Mutating a minibinder against an actinomycete 34 kDa membrane antigen

The surface covered by the binder was a set of strands and their flanking loops on the 34 kDa membrane antigen from Actinomycetes. The binder was a small helical protein of 68 residues. All structures and effects described here came from modelling, and none was checked by experiment.

Target sequence: MSISLKKFGLTLAALALLGGMTACGGSTTNEKTSASPAASSALSSTEPTGGNDAGFREGDLGDEVFVGPLVVAGKFFQPVPMTGGGLDVANSSMHVEADIAAIENNGYGWGAGDFVPGLTVDYKFTGEDGSVAAEGQLMPMNASDGPHYGLNVPKLPAGVYKVEFTIHAPEGWMLHTDPETGVEKHEFWTEPLVATFEGFQWDPETTPWW

Starting binder: PRWRRMLREYYGLSERERAAFRYWLKKFLRRHGLRFEDLDEAVRAFLREFEDLGEEFMAFARRVYGLQ

Predicted complex (target, then binder):
């Protein structure tokens, strides 16, 4: 399972000195298995951690989604206070986050792996019965680990959800078209790109935060 | 050893690409309860100490950067 509960906010460099503590999608396996030295298997978003950075838990909505020129990671963690509005912590179930980056050969001149700014990103949580449990527009924001699109989500009952991010092309963003400095694509996508995370299990009773 | 191959792939990226790589690696390691400093030396330490996790992350990174 998880490498261990012994990991208490240590940096990786410091971790090498102190020893040492995994669920995921295609690029992630749970391998914190130096516990009993066991590679951990799937990373559990509900596994408790303590302390400063070690107490900061975030979970995955699912595997990263590659859609058009983009890669999208969907994450969630405890609601947080933010500038500029949004739901306050007391009225929120989670902070949802879309980490959106460009891929190699995206055709728009974005650097591979770089955060893509200027997008309009809508989110929707749909319950198993097909009802919409929450929806809205994610906002660009900075956290200590960098920029992302996110927002606090209203209270949701425990359940299984489909989470969709609908990603519209940048409005008003220009592209060079000349032979020397131009990019391959001369117009952005017209149909929104949809990153879908199926089968997201939300369990507020057992989700430990920091 | 596998970690040296992975490290060569990492240093095959441009400096800008390596910075983005470290951003994604930090998020990946957070899922596993590991802290990560945004330094090349931390990448080396990670790949060397956690070769299986390293291969997992490299599979993702290879898709992002079009490696192989």
């Amino acid at each position: 399972m998880s490498i261990s509960l012994k990991k208490f906010g240590l940096t990786l460099a410091a971790l090498a000195l102190l020893g040492g503590m995994t669920a995921c999608g295609g690029s992630t396996t749970n391998e914190k298995t130096s516990a009993s030295p066991a590679a951990s298997s799937a990373l559990s978003s509900t596994e408790p951690t303590g302390g400063n950075d070690a107490g900061f838990r975030e979970g995955d909505l699912g595997d990263e989604v590659f859609v058009g020129p983009l890669v999208v990671a969907g994450k969630f963690f405890q609601p947080v206070p933010m500038t500029g509005g949004g739901l306050d912590v007391a009225n929120s179930s989670m902070h949802v986050e879309a980490d959106i980056a460009a891929i190699e050969n995206n055709g728009y001149g974005w650097g591979a792996g770089d955060f893509v700014p200027g997008l309009t990103v809508d989110y929707k949580f749909t319950g198993e019965d097909g009802s919409v449990a929450a929806e809205g527009q994610l906002m660009p924001m900075n956290a200590s680990d960098g920029p992302h699109y996110g927002l606090n989500v209203p209270k949701l009952p425990a359940g299984v959800y489909k989470v969709e991010f609908t990603i519209h092309a940048p409005e008003g963003w220009m592209l060079h078209t000349d032979p020397e400095t131009g990019v391959e694509k001369h117009e952005f996508w017209t149909e929104p790109l949809v990153a879908t995370f199926e089968g997201f299990q939300w369990d507020p009773e057992t989700t430990p935060w920091w | 050893p596998r970690w040296r191959r992975m490290l060569r792939e990492y240093y095959g990226l441009s400096e800008r690409e390596r910075a983005a790589f470290r951003y994604w690696l930090k998020k990946f390691l957070r899922r596993h309860g590991l802290r990560f400093e945004d330094l090349d030396e931390a990448v080396r330490a990670f790949l060397r100490e956690f070769e299986d996790l390293g291969e997992e992350f490299m599979a993702f990174a290879r898709r992002v950067y079009g490696l192989q």

At the start, binder helix 2 laid W24 against target A73, D99 and A101, while its K27, R30 and R31 formed salt bridges with nearby carboxylates. Helix 4 rested on target F66 and the loop around G113. Each round mutated the best design so far, the incumbent, and was compared with it.

1. R4L+E17R+R44Y+Y65F seemed, in the prediction, to favor binding when placed in the starting design. On helix 2, E17 had sat close to the like charge of target E104, and arginine turned that repulsion into a salt bridge. On helix 4, F65 lay against target A112 and G113 as the tyrosine had, and positions 4 and 44 made no lasting contact. The charge reversal was the likeliest contributor, though it was not tested alone and the pose shifted. This variant became the incumbent.

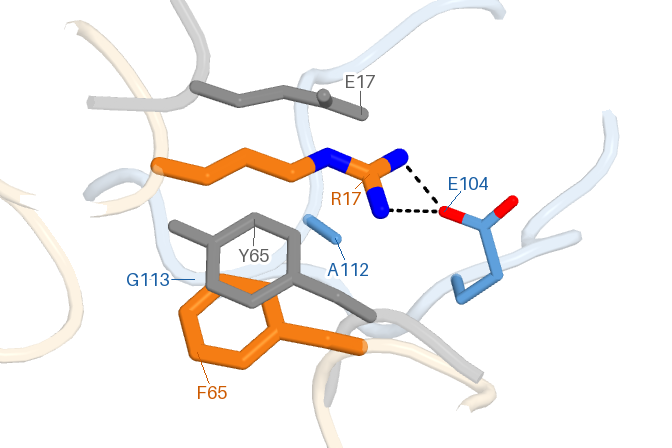
Y65F and E17R near target E104, A112 and G113, with old side chains in gray, new ones in orange and target residues in blue. The close-ups each come from a single predicted structure, whose polar contacts are dashed; the text follows the consensus of the predictions, so the two can differ.

2. The A20D+R35Q+F36Y+F65Q variant was predicted to bind far more weakly than the incumbent, and was dropped. The model could not place it reliably, leaving only the old contacts as evidence. Binder A20 and F65 had both rested on target G113, R35 had made a backbone hydrogen bond with target S44, and F36 had grazed target A42 and L43. Crowding a charge and a polar amide against the glycine may have been costly.

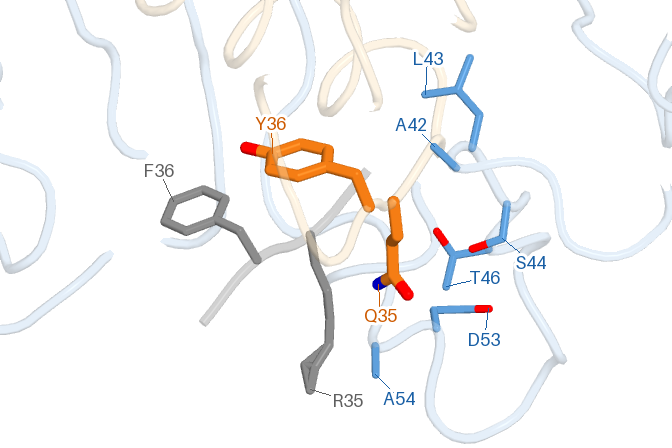
R35Q and F36Y beside target A42, L43, S44 and T46.

3. R2T+V64R+F65Y appeared detrimental to predicted binding and was not kept. Binder V64 had leaned on target F66 and made a backbone hydrogen bond with E104. In a different pose, R64 instead paired with target D60 and E64, close to the like charge of K75, and Y65 left A112 and G113 to hydrogen-bond with E64. Position 2 stayed out of contact. The new polar bonds apparently did not repay the loss of helix 4's original seat.

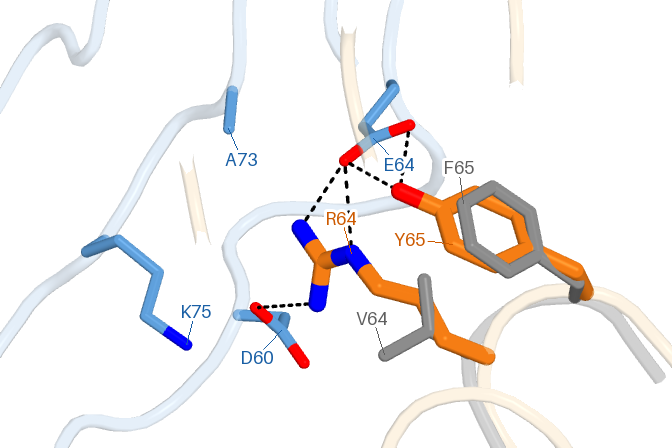
V64R and F65Y near target D60, E64, A73 and K75, with the old binder laid onto the new pose.

4. With E49A+F60W, the model suggested, the binder might well bind less avidly, so the incumbent stood. On helix 4, F60 had covered target E64, F66 and V71, whereas tryptophan reached only E64. Position 49 on helix 3 lost its contact with target A39, and as the pose shifted, binder W24 came off target A73. The larger ring probably fitted the hydrophobic patch poorly.

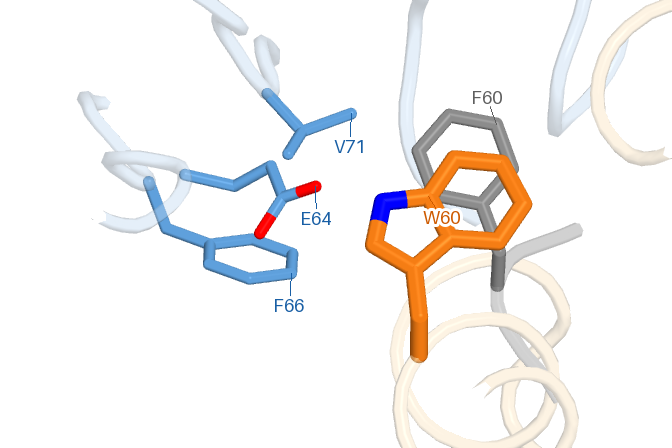
F60W with target E64, F66 and V71.

5. Y23W+R35K seemed favorable to computed binding and was carried forward. On helix 2, Y23 had hydrogen-bonded to target D99. Tryptophan lay against that residue and bonded to the backbone of target D145, a dual role suited to a broad ring with an NH donor. In the loop, K35 kept the backbone bond with target S44 and also nestled against it. A shift in pose brought binder F46 onto target L43 and eased binder K27 away from D99. Either mutation could have supplied the gain.

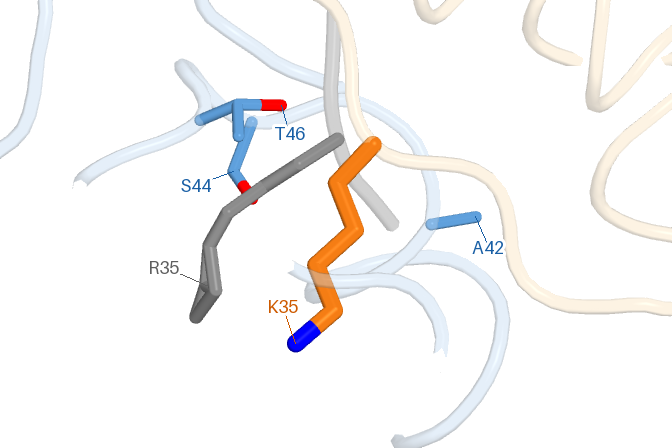
R35K near target A42, S44 and T46, with the old binder laid onto the new pose.

6. The Y11L+E37V+Y44F+F50N variant was expected to bind on par with the incumbent, which stayed. Binder positions 11 and 44 were off the interface before and after. Valine gave up E37's glancing contact with target A42, and asparagine gave up F50's contact with target L43. The pose shifted, but these peripheral contacts seemed dispensable.

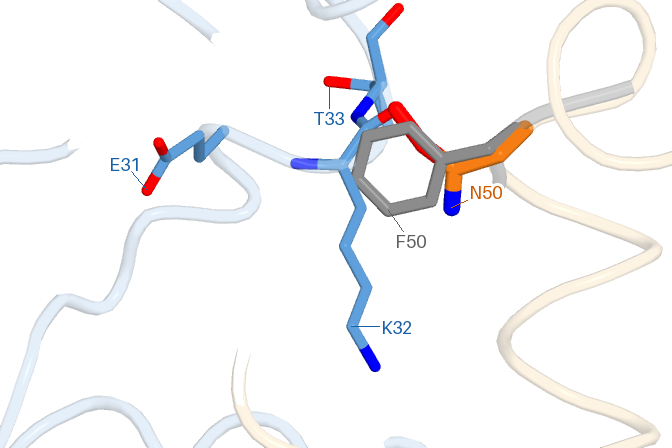
F50N with target E31, K32 and T33, the old binder laid onto the new pose.

7. W24L+E37L appeared to harm modelled binding and was discarded. Binder W24 had spanned target A73, D99 and A101 and hydrogen-bonded to the backbone of G113. Leucine, smaller and without a side-chain donor, only brushed A101 and G113. Binder L37 gained packing and a backbone bond with target A42, but helix 2 resettled: its K26 and K27 found new contacts, while W23 left target D99 and K27 lost its bridge to target E58. Losing the indole was the most plausible cause.

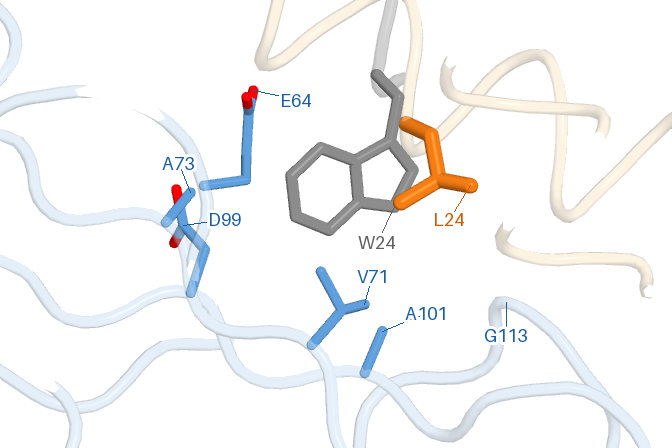
W24L among target V71, A73, D99, A101 and G113.

8. With R31E+A42I, the binder was predicted to bind much less avidly, and the pair was set aside. No dependable pose emerged. Binder R31 had bridged target D60 and E64, so glutamate would presumably face repulsion there, despite the nearby target K75. Binder A42 on helix 3 had only skimmed the target's own A42, though the added bulk of isoleucine could also have mattered.

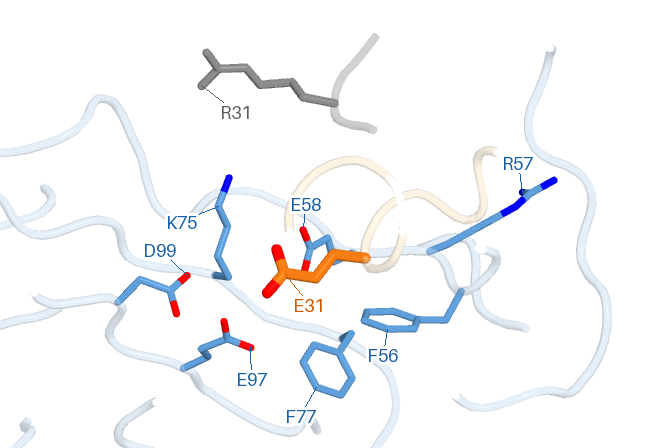
R31E near target E58, K75, E97 and D99, with the variant laid onto the earlier design's pose.

9. L7I+Y11L+K35R+Y44L seemed strongly unfavorable to predicted binding and was not retained. The model found no convincing placement, and the old contacts did not explain why. Of these binder positions only 35 had touched the target, at S44, and arginine had served there in earlier incumbents. Y11L had been tolerated in round 6. Changes at 7 or 44 might have disturbed the binder's own fold, but that was conjecture.

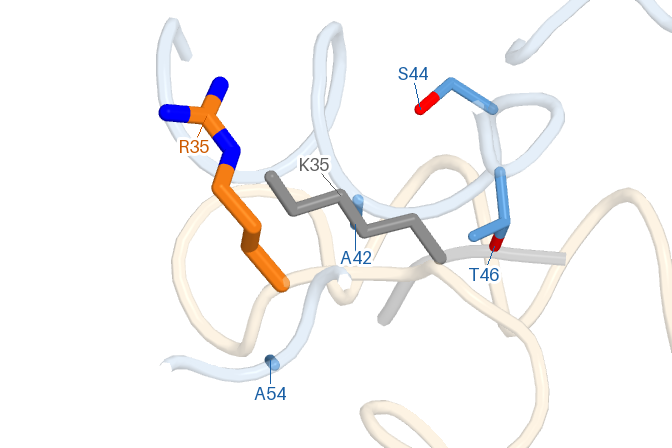
K35R near target A42, S44 and T46, with the variant laid onto the earlier design's pose.

10. The L4D+R16K+E41Q+E49V variant was computed to bind far more weakly than the incumbent, which remained. On helix 2, R16 had formed a salt bridge with target D114, which the shorter lysine scarcely reached. Binder Q41 grazed target A38, and positions 4 and 49 had no stable contact either way. The pose was different, and the lost bridge seemed only a partial explanation for so large a drop.

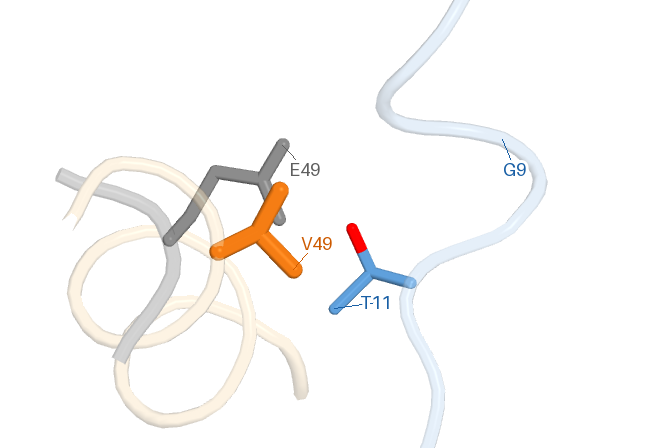
E49V with target G9 and T11.

11. A20F+K27R appeared highly detrimental to predicted binding and was dropped. The variant could not be positioned with any certainty. Binder A20 had sat against target G113, probably with little room for a ring. Binder K27 had lain along target K75 and bridged E58, E97 and D145; arginine kept the charge but may have been the wrong shape. Both replacements of A20 came in much poorer variants, although neither was tested alone.

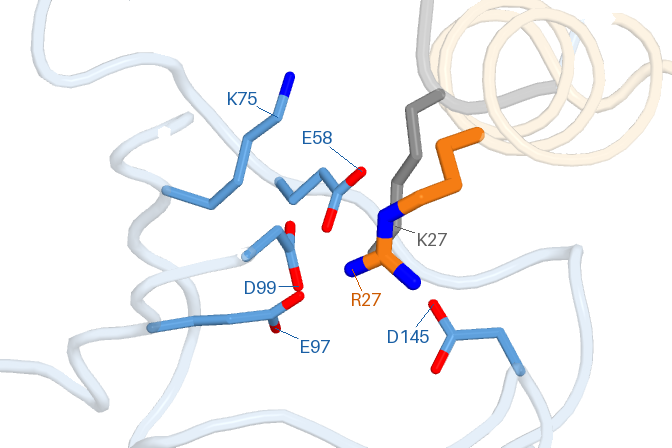
K27R among target E58, K75, E97, D99 and D145, with the variant laid onto the earlier design's pose.

12. With F36L+L39N, the binder might well bind more avidly, according to the model, and this became the incumbent. Both mutations lay in the loop after helix 2. F36 had only grazed target A42 and L43, whereas leucine settled against L43 in a shifted pose, perhaps because a branched side chain fitted more closely. Position 39 stayed clear of the target, though an effect of asparagine on the loop's shape could not be excluded.

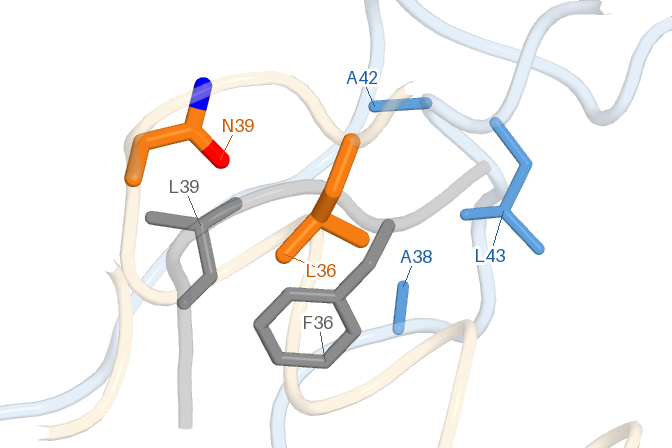
F36L and L39N near target A38, A42 and L43.

13. L4Y+L7Y seemed inconsequential for computed binding and was not adopted. Neither helix 1 position held a contact with the target, as leucine or as tyrosine. The pose shifted, but the rings apparently had nothing to engage.

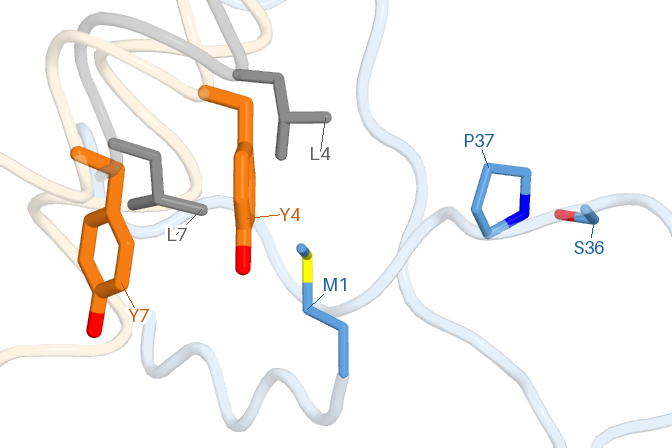
L4Y and L7Y with target M1, S36 and P37.

14. The L34D+V64T variant was expected to bind about as well as the incumbent, which was retained. Threonine, close to valine in shape but polar, kept the backbone bond with target E104 and lost the packing on target F66 and V71. In the binder loop, L34 had skimmed target L43, S44 and T46, while D34 lay against target L5 and L43. Binder L29, R30 and E49 gained contacts as the pose shifted, and binder L36 left L43. Gains and losses may have cancelled.

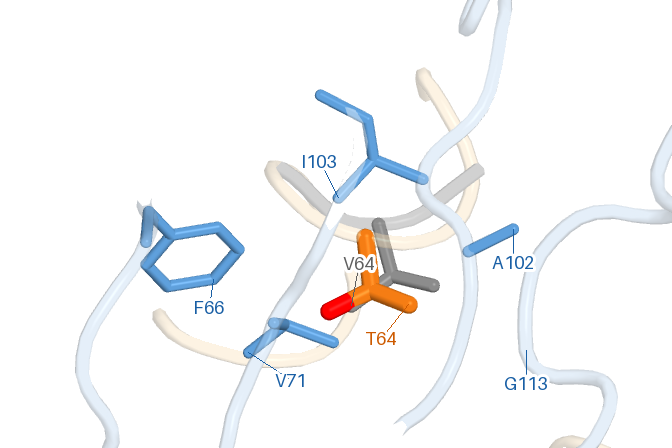
V64T near target F66, V71, A102, I103 and G113.

15. A45R+L47M+F50Y appeared beneficial to modelled binding and gave a new incumbent. On helix 3, A45 had hardly reached target S40 and A42, while the long arginine lay against A42 without forming a salt bridge. Binder Y50 kept the contact with target L43 but lost those F50 had made with target L10 and M21, and position 47 stayed off the interface. The pose shifted, and the contacts did not clearly account for the gain.

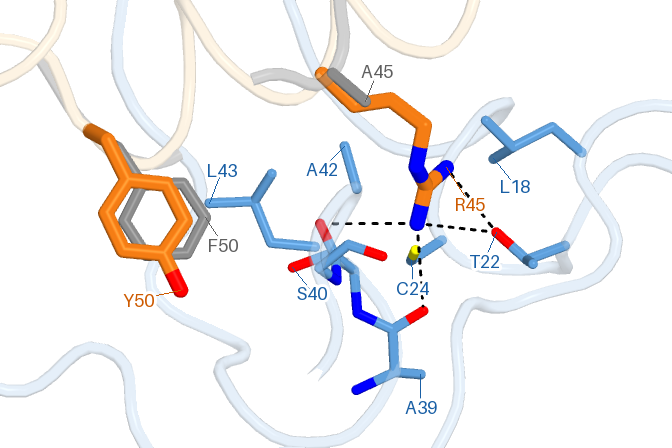
F50Y and A45R near target S40, S41, A42 and L43.

16. With W24Y+K27Y+H32F, the binder was predicted to bind far less avidly, and the incumbent held. Tyrosine at 24 lost the indole's broad packing and its bond to target G113, only brushing V71, A101 and G113. Binder Y27 hydrogen-bonded to target D60 and lay against A73 and K75, but gave up the lysine's bridges to E58, E97, D99 and D145. Position 32 made no contact. Binder R17 also moved from target G111 and A112 to pair with E104. Replacing both central side chains probably undermined the seating of helix 2.

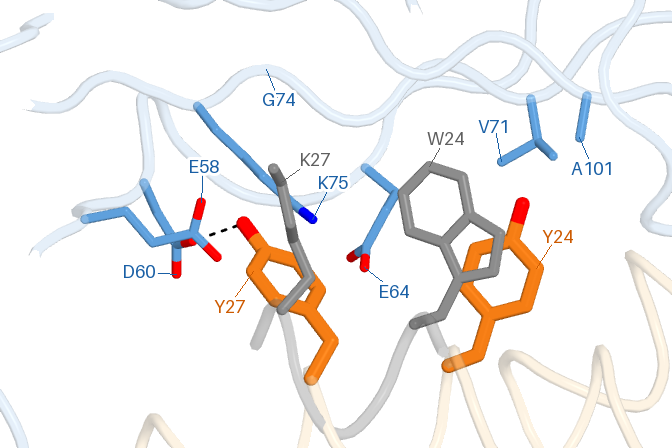
K27Y and W24Y among target E58, D60, E64, V71, K75 and A101.

The best design overall came from round 15 and carried the mutations of rounds 1, 5, 12 and 15. Its predicted binding was far better than that of the starting design, and its interface was modelled with confidence.

Final binder: PRWLRMLREYYGLSERRRAAFRWWLKKFLRRHGLKLEDNDEAVYRFMREYEDLGEEFMAFARRVFGLQ

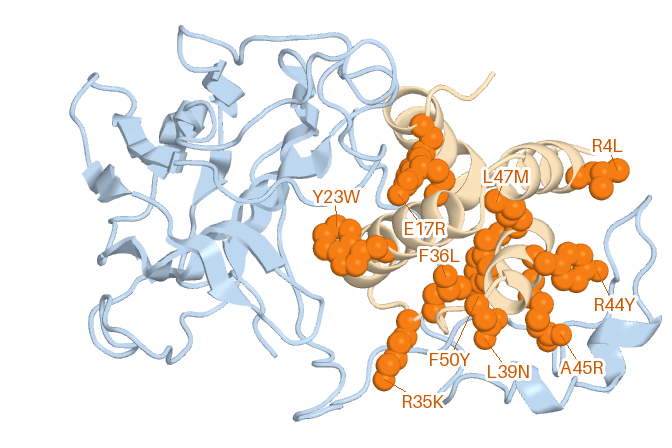
The whole final complex, with the target in pale blue, the binder in pale orange and side chains that differ from the start as orange spheres.

Because mutations came in groups, the preferences at single positions remained inferences. The predictions favored an interface built on binder helix 2. There, tryptophan at 24 covered target A73, D99 and A101 and bonded to G113, tryptophan at 23 lay by D99 and D145, and a small alanine at 20 faced G113. The target's acidic residues called for positive charge: lysine at 27 for E58, E97, D99 and D145, arginine at 30 for D145, arginine at 31 for D60 and E64, and arginine at 17, which finally paired with D114.

On helix 4, the predictions favored F60 and a compact residue at 64 beside target F66 and V71, with F65 on target A112 and G113. Binder L36, F46 and Y50 gathered around target L43, next to backbone bonds from binder G33 and K35 to target T46 and S44. The changes to avoid, by these models, were acids facing the acidic patch, bulk or charge at 20, smaller side chains at 24, replacement of K27, tryptophan at 60 and arginine at 64.